# Minibinder design against a Curtobacterium helix-turn-helix transcriptional regulator

Target sequence: MNVEPGRSPDILTVLHARIDADPAGVLNEADLAPAAHVTTSQLRATLLAQNSVTPAQFVLRHRLDAVHRALLAEDFDVADVARQWGVIDLARFTAVYTQRHGQTPAETIAGATSAEC

Starting binder: SKESEEERKLRIAEKIEEIVNKLAEKLKKGKASLKELEEGLYVIGKLIKEAGKSEEADWQFRNLYILADPEQKKVIEKTYKAV

All structures and outcomes here come from prediction, and none from experiment.

## Round 1: A13F and N63Y

With A13F and N63Y, the design ranks far worse than the starting binder, which remains the baseline. Binder Ala13, in helix 1, originally grazes target Thr54 and Gln57, while Asn63, in helix 3, rests against target Val26. The mutant cannot be placed reliably. Either aromatic ring may be too bulky for its site.

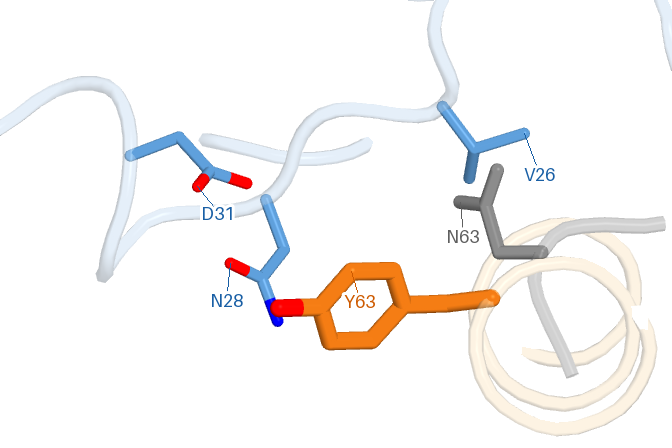
N63Y near target Val26, Asn28 and Asp31, with the old side chain in gray, the new one in orange and target residues in blue. Here and below, any dashes link polar atoms that lie close in one sampled model; the description keeps to bonds found in a majority of the models.

## Round 2: K28R and D58G

The predicted effect of K28R with D58G is positive, and the pair becomes the baseline. In helix 1, Arg28 keeps the lysine's salt bridge to target Asp31 and adds a hydrogen bond to the backbone of target Val26. Arginine's broad guanidinium group suits serving both partners. In helix 3, Gly58 gives up the aspartate's salt bridge to target Arg92, but binder Glu55 shifts from target Arg61 to pair with Arg92. Either mutation could account for the gain.

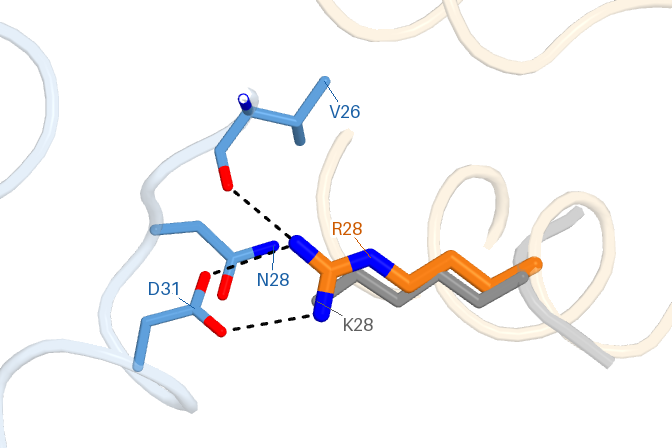
K28R with target Val26, Asn28 and Asp31.

## Round 3: R62P and I66L

R62P plus I66L is disfavored by the calculation. From helix 3, Arg62 hydrogen-bonds to the backbone of target loop residues Ala24, Gly25 and Gly86, despite the like charge of target Arg63 nearby. Proline cannot donate these bonds, retains only contact with target Ile88 and may distort the helix. Leu66 still meets target Val26 but loses the isoleucine's contact with Ile88.

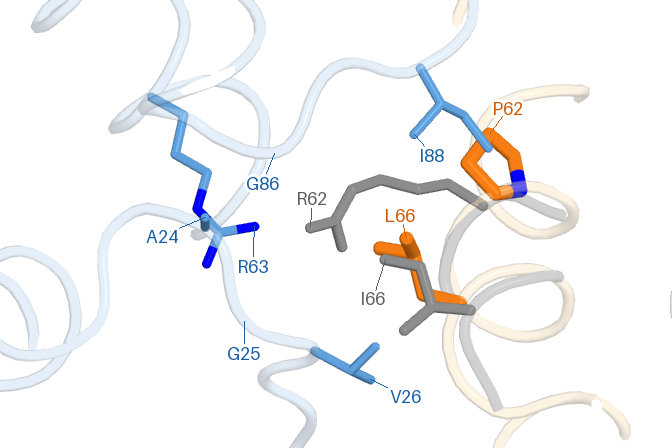
R62P and I66L with target Ala24, Gly25, Val26, Arg63, Gly86 and Ile88.

## Round 4: N21S and E56L

Predicted binding is weaker with N21S and E56L. In helix 1, Asn21 lies against target Asn28, which the shorter serine hardly reaches. Binder loop residue Glu56 contacts target Leu60 and forms a salt bridge with Arg61, whereas leucine sits against target Gln57 instead. The lost charge pair is a plausible cost, though the serine may contribute.

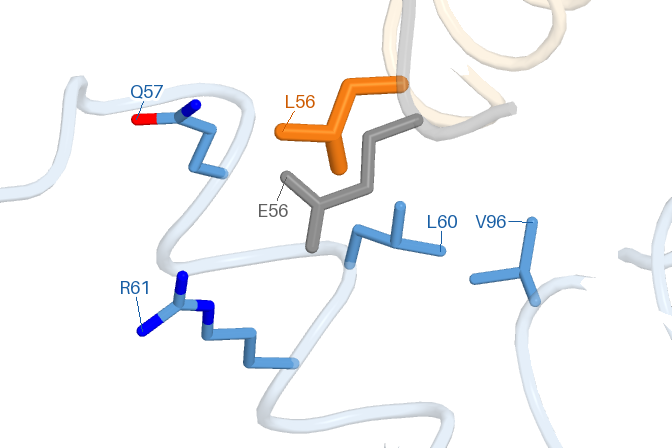
E56L with target Gln57, Leu60, Arg61 and Val96.

## Round 5: A13G and R62V

A13G with R62V ranks worse than the baseline. Gly13 loses the alanine's light touch on target Thr54 and Gln57, and glycine tends to loosen helices. Val62 only brushes target Gly86 and Ile88, with none of the arginine's backbone hydrogen bonds. As in round 3, the result suggests that this position benefits from a polar side chain.

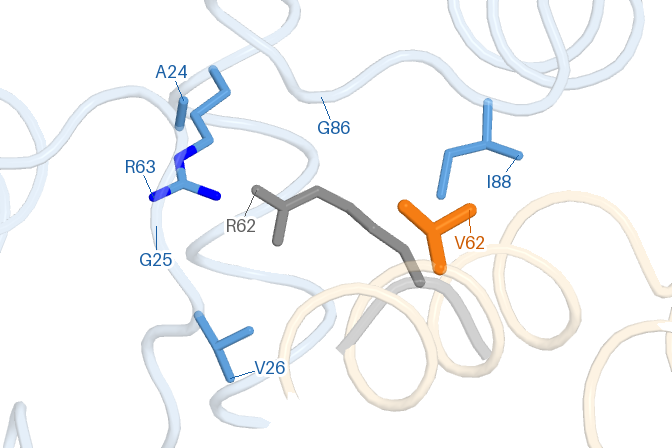
R62V with target Ala24, Gly25, Val26, Arg63, Gly86 and Ile88.

## Round 6: E17S and E55A

The calculation disfavors E17S with E55A. Glu17, in helix 1, hydrogen-bonds to target Thr54 and the backbone of Ala56, near the start of a target helix where exposed amides suit a carboxylate. Serine makes only marginal contact there. In the binder loop, Ala55 trades the glutamate's salt bridge with target Arg92 for nonpolar contact with Val96. Either polar loss could matter.

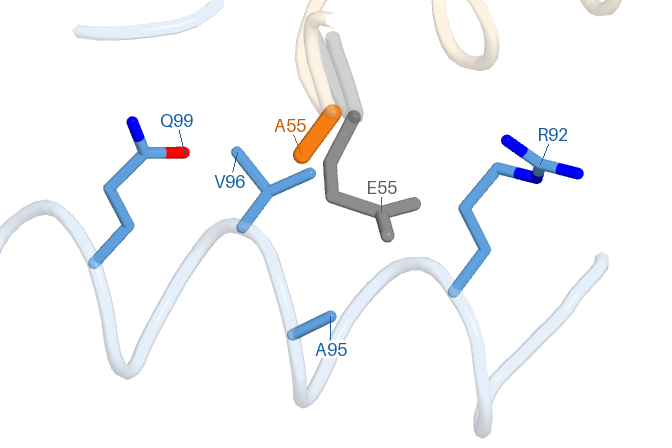
E55A with target Arg92, Ala95, Val96 and Gln99.

## Round 7: R62N and N63D

R62N and N63D together rank about level with the baseline and are not kept. Asn62 replaces the arginine's contacts with a hydrogen bond to the backbone of target Ile88 and a contact with Val87, and it carries no charge to repel target Arg63. Asp63, similar in shape to asparagine, stays against target Val26. Binder Asn21 also gains a hydrogen bond to target Glu29. These gains may offset the losses.

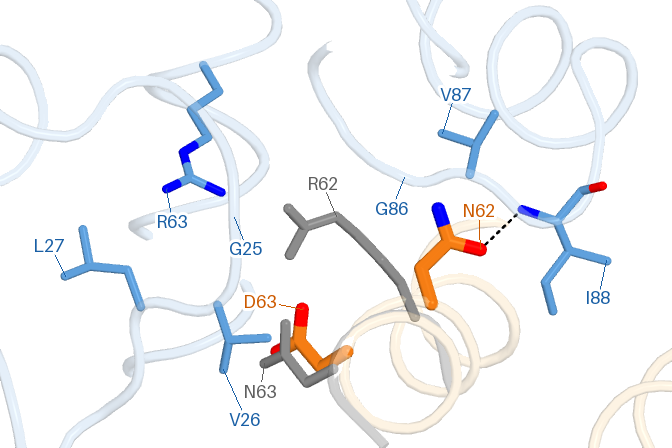
R62N and N63D with target Gly25, Val26, Leu27, Arg63, Gly86, Val87 and Ile88.

## Round 8: E17I and I66E

For E17I with I66E, the predicted effect is strongly negative. No trustworthy binding arrangement emerges. Ile17 has no side-chain group to replace the glutamate's hydrogen bonds to target Thr54 and Ala56, while Glu66 puts a charge where isoleucine meets target Val26 and Ile88. Both look like chemical mismatches.

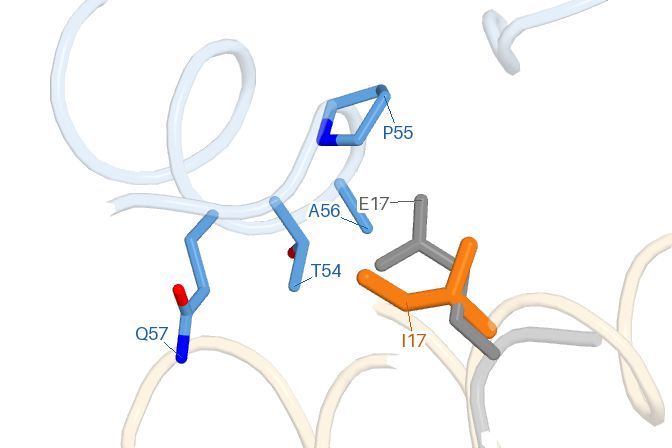
E17I laid onto the earlier design's pose, with target Thr54, Pro55, Ala56 and Gln57.

## Round 9: E56Y and L67V

E56Y plus L67V ranks much worse. Tyr56 lies against target Gln57 and Leu60 and hydrogen-bonds to Arg61, replacing the glutamate's salt bridge with a neutral interaction. In helix 3, shortening Leu67 to valine nearly removes its contact with target Val26. Both changes could hurt, although the contacts do not fully explain so large a drop.

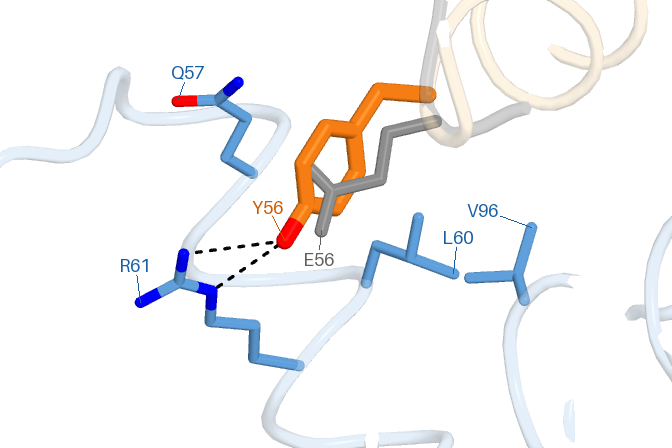
E56Y with target Gln57, Leu60, Arg61 and Val96.

## Round 10: L10A and N63A

Predicted binding is much weaker with L10A and N63A. In the baseline, Leu10 of helix 1 nestles against target Leu48, Ser52 and Val53, and Asn63 meets target Val26. The mutant's position on the target is uncertain. Trimming both to alanine probably removes useful packing at separate sites.

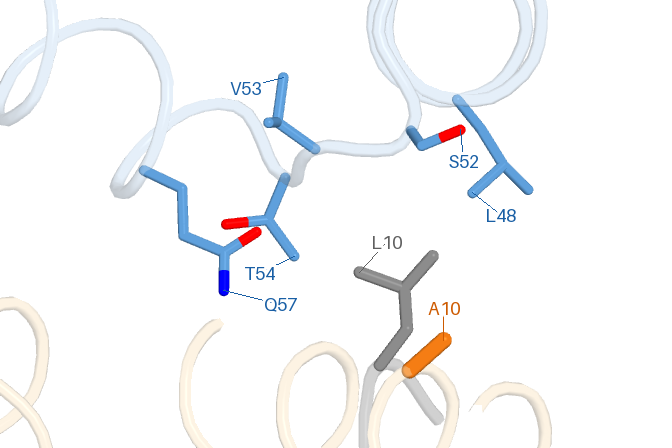
L10A laid onto the earlier design's pose, with target Leu48, Ser52, Val53, Thr54 and Gln57.

## Round 11: N21Q and W59Y

N21Q with W59Y leaves the ranking essentially unchanged, so the baseline stands. The longer Gln21 hydrogen-bonds to target Asn28 and also reaches Glu29. In helix 3, Trp59 contacts target Leu60 and Val87, whereas tyrosine moves to target Ala56 and Val59 and hydrogen-bonds to the backbone of Leu27. The added bonds bring no net gain, perhaps because they come with lost packing.

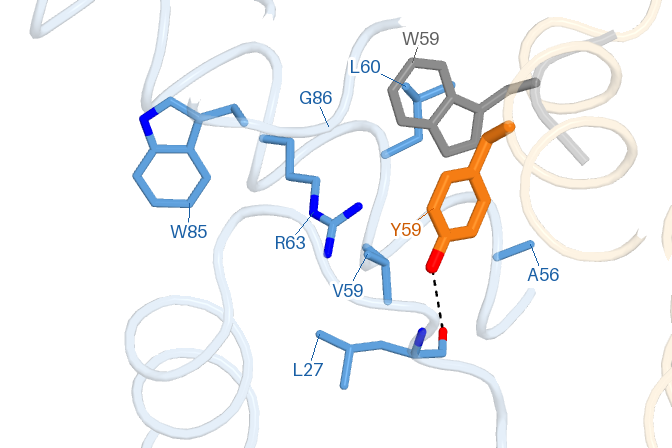
W59Y with target Leu27, Ala56, Val59, Leu60, Arg63, Trp85 and Gly86.

## Round 12: E17A and E55Q

E17A with E55Q is heavily disfavored by the calculation. It yields no dependable model of the complex. Ala17 cannot make the glutamate's hydrogen bonds to target Thr54 and Ala56, and Gln55 lacks the charge that pairs with target Arg92. The same positions suffer less in round 6, possibly because serine retains some polarity at 17, but the mutation at 55 differs too.

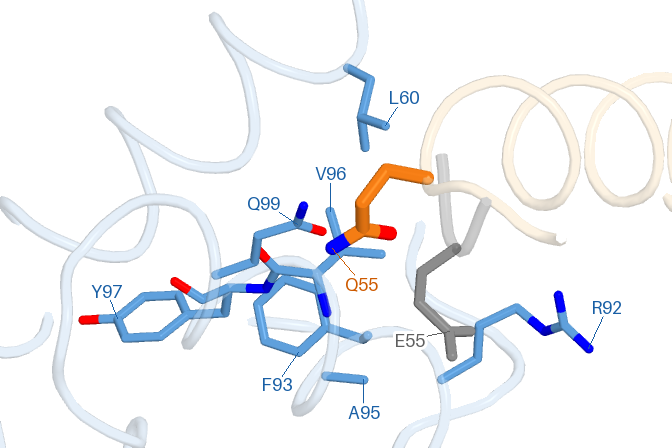
E55Q laid onto the earlier design's pose, with target Leu60, Arg92, Phe93, Ala95, Val96, Tyr97 and Gln99.

## Round 13: N63F and V83K

The combination of N63F and V83K ranks far worse. No reliable placement is found. Phe63 puts a ring where asparagine meets target Val26, echoing round 1. At the binder's C-terminus, Val83 only skims target Arg92, and lysine would bring a like charge near it. Crowding, repulsion or both may be responsible.

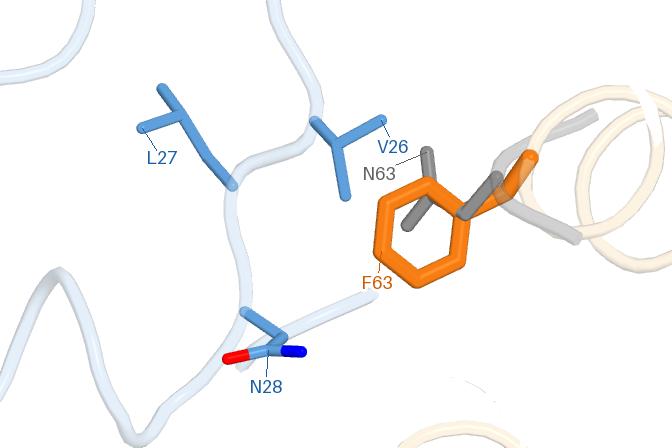
N63F laid onto the earlier design's pose, with target Val26, Leu27 and Asn28.

## Round 14: S54Y and W59Q

Predicted binding is stronger with S54Y and W59Q, and both enter the baseline. In the binder loop, Ser54 grazes target Arg92, while Tyr54 has no consistent target contact. Gln59 keeps the tryptophan's contact with target Leu60, exchanges Val87 for Val59, and hydrogen-bonds to the backbone of Ala56 and Leu60. A slim side chain with an amide tip seems suited to this helix, although an indirect effect of Tyr54 cannot be excluded. Binder Glu56 now meets target Gln57.

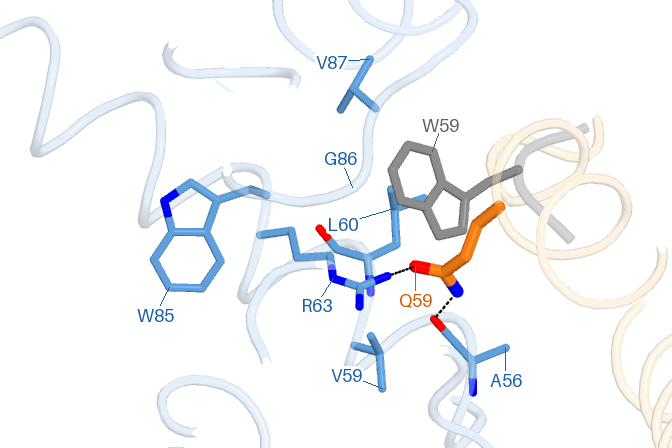
W59Q with target Ala56, Val59, Leu60, Arg63, Trp85, Gly86 and Val87.

## Round 15: Q59W and Y80L

Q59W with Y80L has a negative predicted effect. The restored Trp59 contacts target Leu60, Arg63 and Trp85 without the glutamine's backbone hydrogen bonds. In helix 4, Tyr80 lies against and hydrogen-bonds to target Asp89 and Arg92, whereas leucine only touches Ile88 and Asp89. The result fits a preference for Gln59, but the loss of Tyr80 could equally explain it.

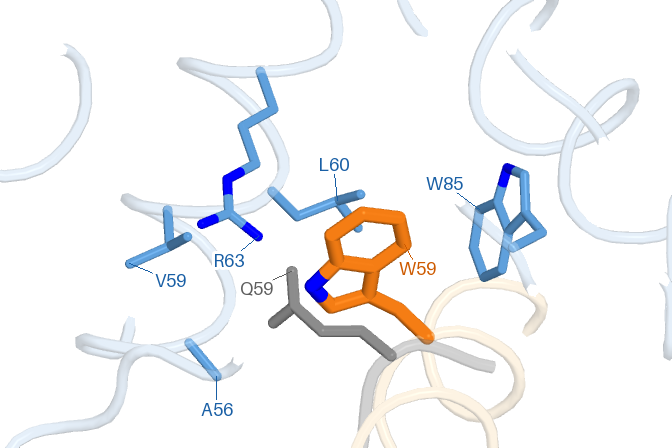
Q59W with target Ala56, Val59, Leu60, Arg63 and Trp85.

## Round 16: R28H and N63Y

The calculation strongly disfavors R28H with N63Y. How this mutant would sit on the target is unresolved. Shorter and mostly neutral, His28 is unlikely to reproduce the arginine's bonds to target Asp31 and the Val26 backbone. Tyr63 again introduces a ring beside Val26, a feature shared with the large drops in rounds 1 and 13, though always alongside another mutation.

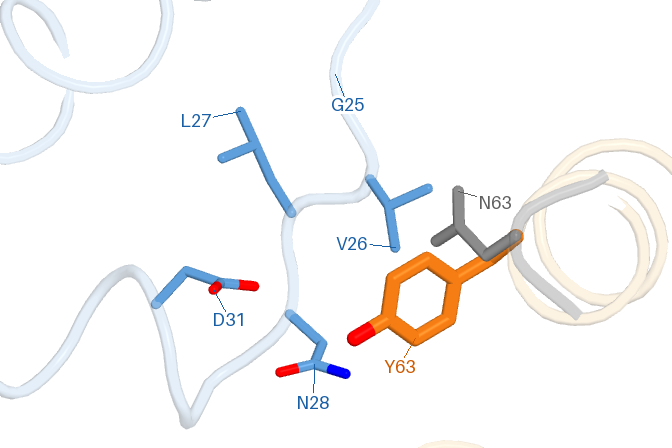
N63Y laid onto the earlier design's pose, with target Gly25, Val26, Leu27, Asn28 and Asp31.

## Round 17: E17A and K53E

With E17A and K53E, predicted binding is far weaker. The complex cannot be modelled with confidence. Ala17 again removes the group that bonds to target Thr54 and Ala56. Binder loop residue Lys53 hydrogen-bonds to target Gln99, and glutamate reverses its charge. The parallel with round 12 points toward position 17 without clearing K53E.

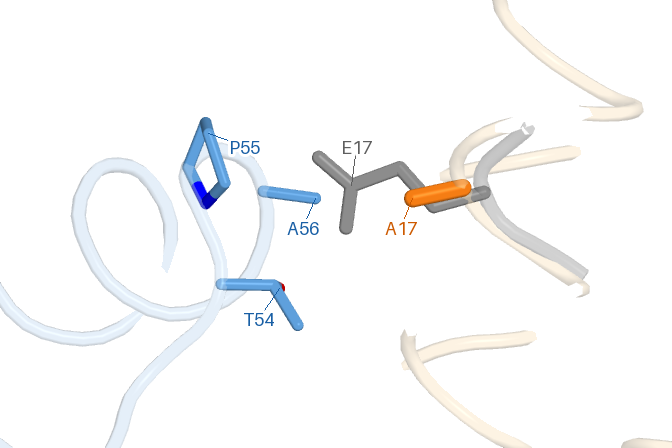
E17A laid onto the earlier design's pose, with target Thr54, Pro55 and Ala56.

## Round 18: E17N and N21K

E17N plus N21K ranks far below the baseline. The binder adopts a different pose, in which neither new residue holds a lasting target contact. Gone are the hydrogen bonds from Glu17 to target Thr54 and Ala56, and from Asn21 to target Glu29. Lysine could in principle pair with Glu29 but does not here. Polarity alone may be insufficient at 17.

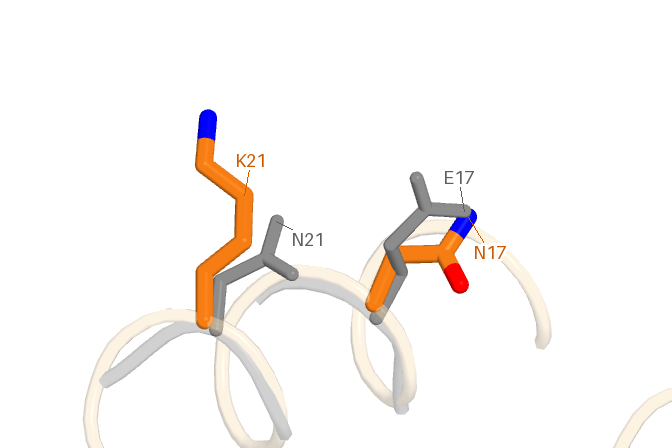
E17N and N21K, with the old binder laid onto the new pose and no target residue close enough to draw.

## Round 19: E55T and E56V

The predicted effect of E55T with E56V is large and negative. Glu55 rests against target Val96, but threonine only brushes Leu60, Val96 and Gln99. Val56 touches target Gln57 and Leu60 without the glutamate's hydrogen bond to Gln57. Binder Gln59 also loses target Val59, and binder Arg62 loses target Gly86. Short, branched side chains in this loop may therefore unsettle neighboring helix 3.

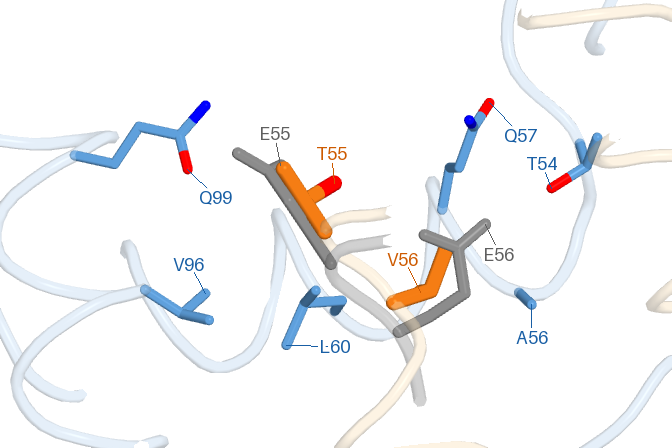
E56V and E55T with target Thr54, Ala56, Gln57, Leu60, Val96 and Gln99.

## Best design

The round 14 design, carrying K28R, S54Y, D58G and W59Q, is the best overall. It ranks far better than the starting binder, and its interface is predicted with confidence.

Final sequence: SKESEEERKLRIAEKIEEIVNKLAEKLRKGKASLKELEEGLYVIGKLIKEAGKYEEAGQQFRNLYILADPEQKKVIEKTYKAV

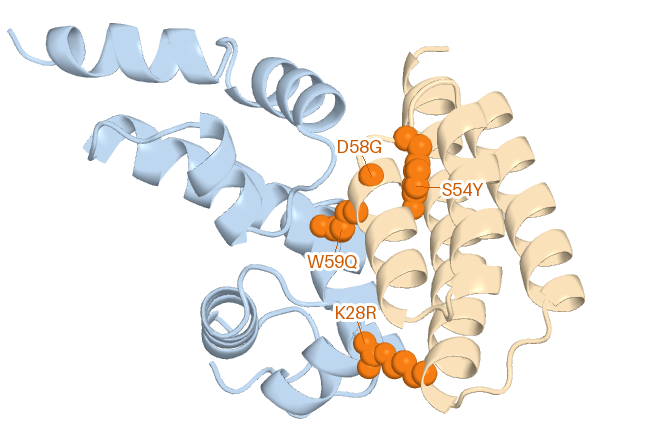
The whole final complex, with the target in pale blue, the binder in pale orange and side chains that differ from the start as orange spheres.

## What the predictions favor

Because mutations come in pairs, preferences at single positions are inferences. On binder helix 1, the predictions favor Glu17 for hydrogen bonding to target Thr54 and the Ala56 backbone; every design that replaces it ranks worse. They also favor Arg28 bridging target Asp31 and Val26, an amide at 21 near target Asn28 and Glu29, and Leu10 against target Leu48.

On helix 3, they favor glutamine at 59 to reach the backbone of target Ala56 and Leu60, and a polar residue at 62, arginine or possibly asparagine, to bond to the target's loop backbone. Target Val26 is best met by a compact Asn or Asp at 63, together with hydrophobic Ile66 and Leu67. Elsewhere, the preferred design keeps Lys53 by target Gln99, Glu55 and Glu56 by target Val96 and Gln57, and Tyr80 by target Asp89 and Arg92. Tyr54 and Gly58 accompany gains without a clear interface role.

The predictions argue against aromatic rings at 63, proline or valine at 62, charge at 66, shorter side chains at 10 or 67, and replacing the glutamates at 17, 55 or 56.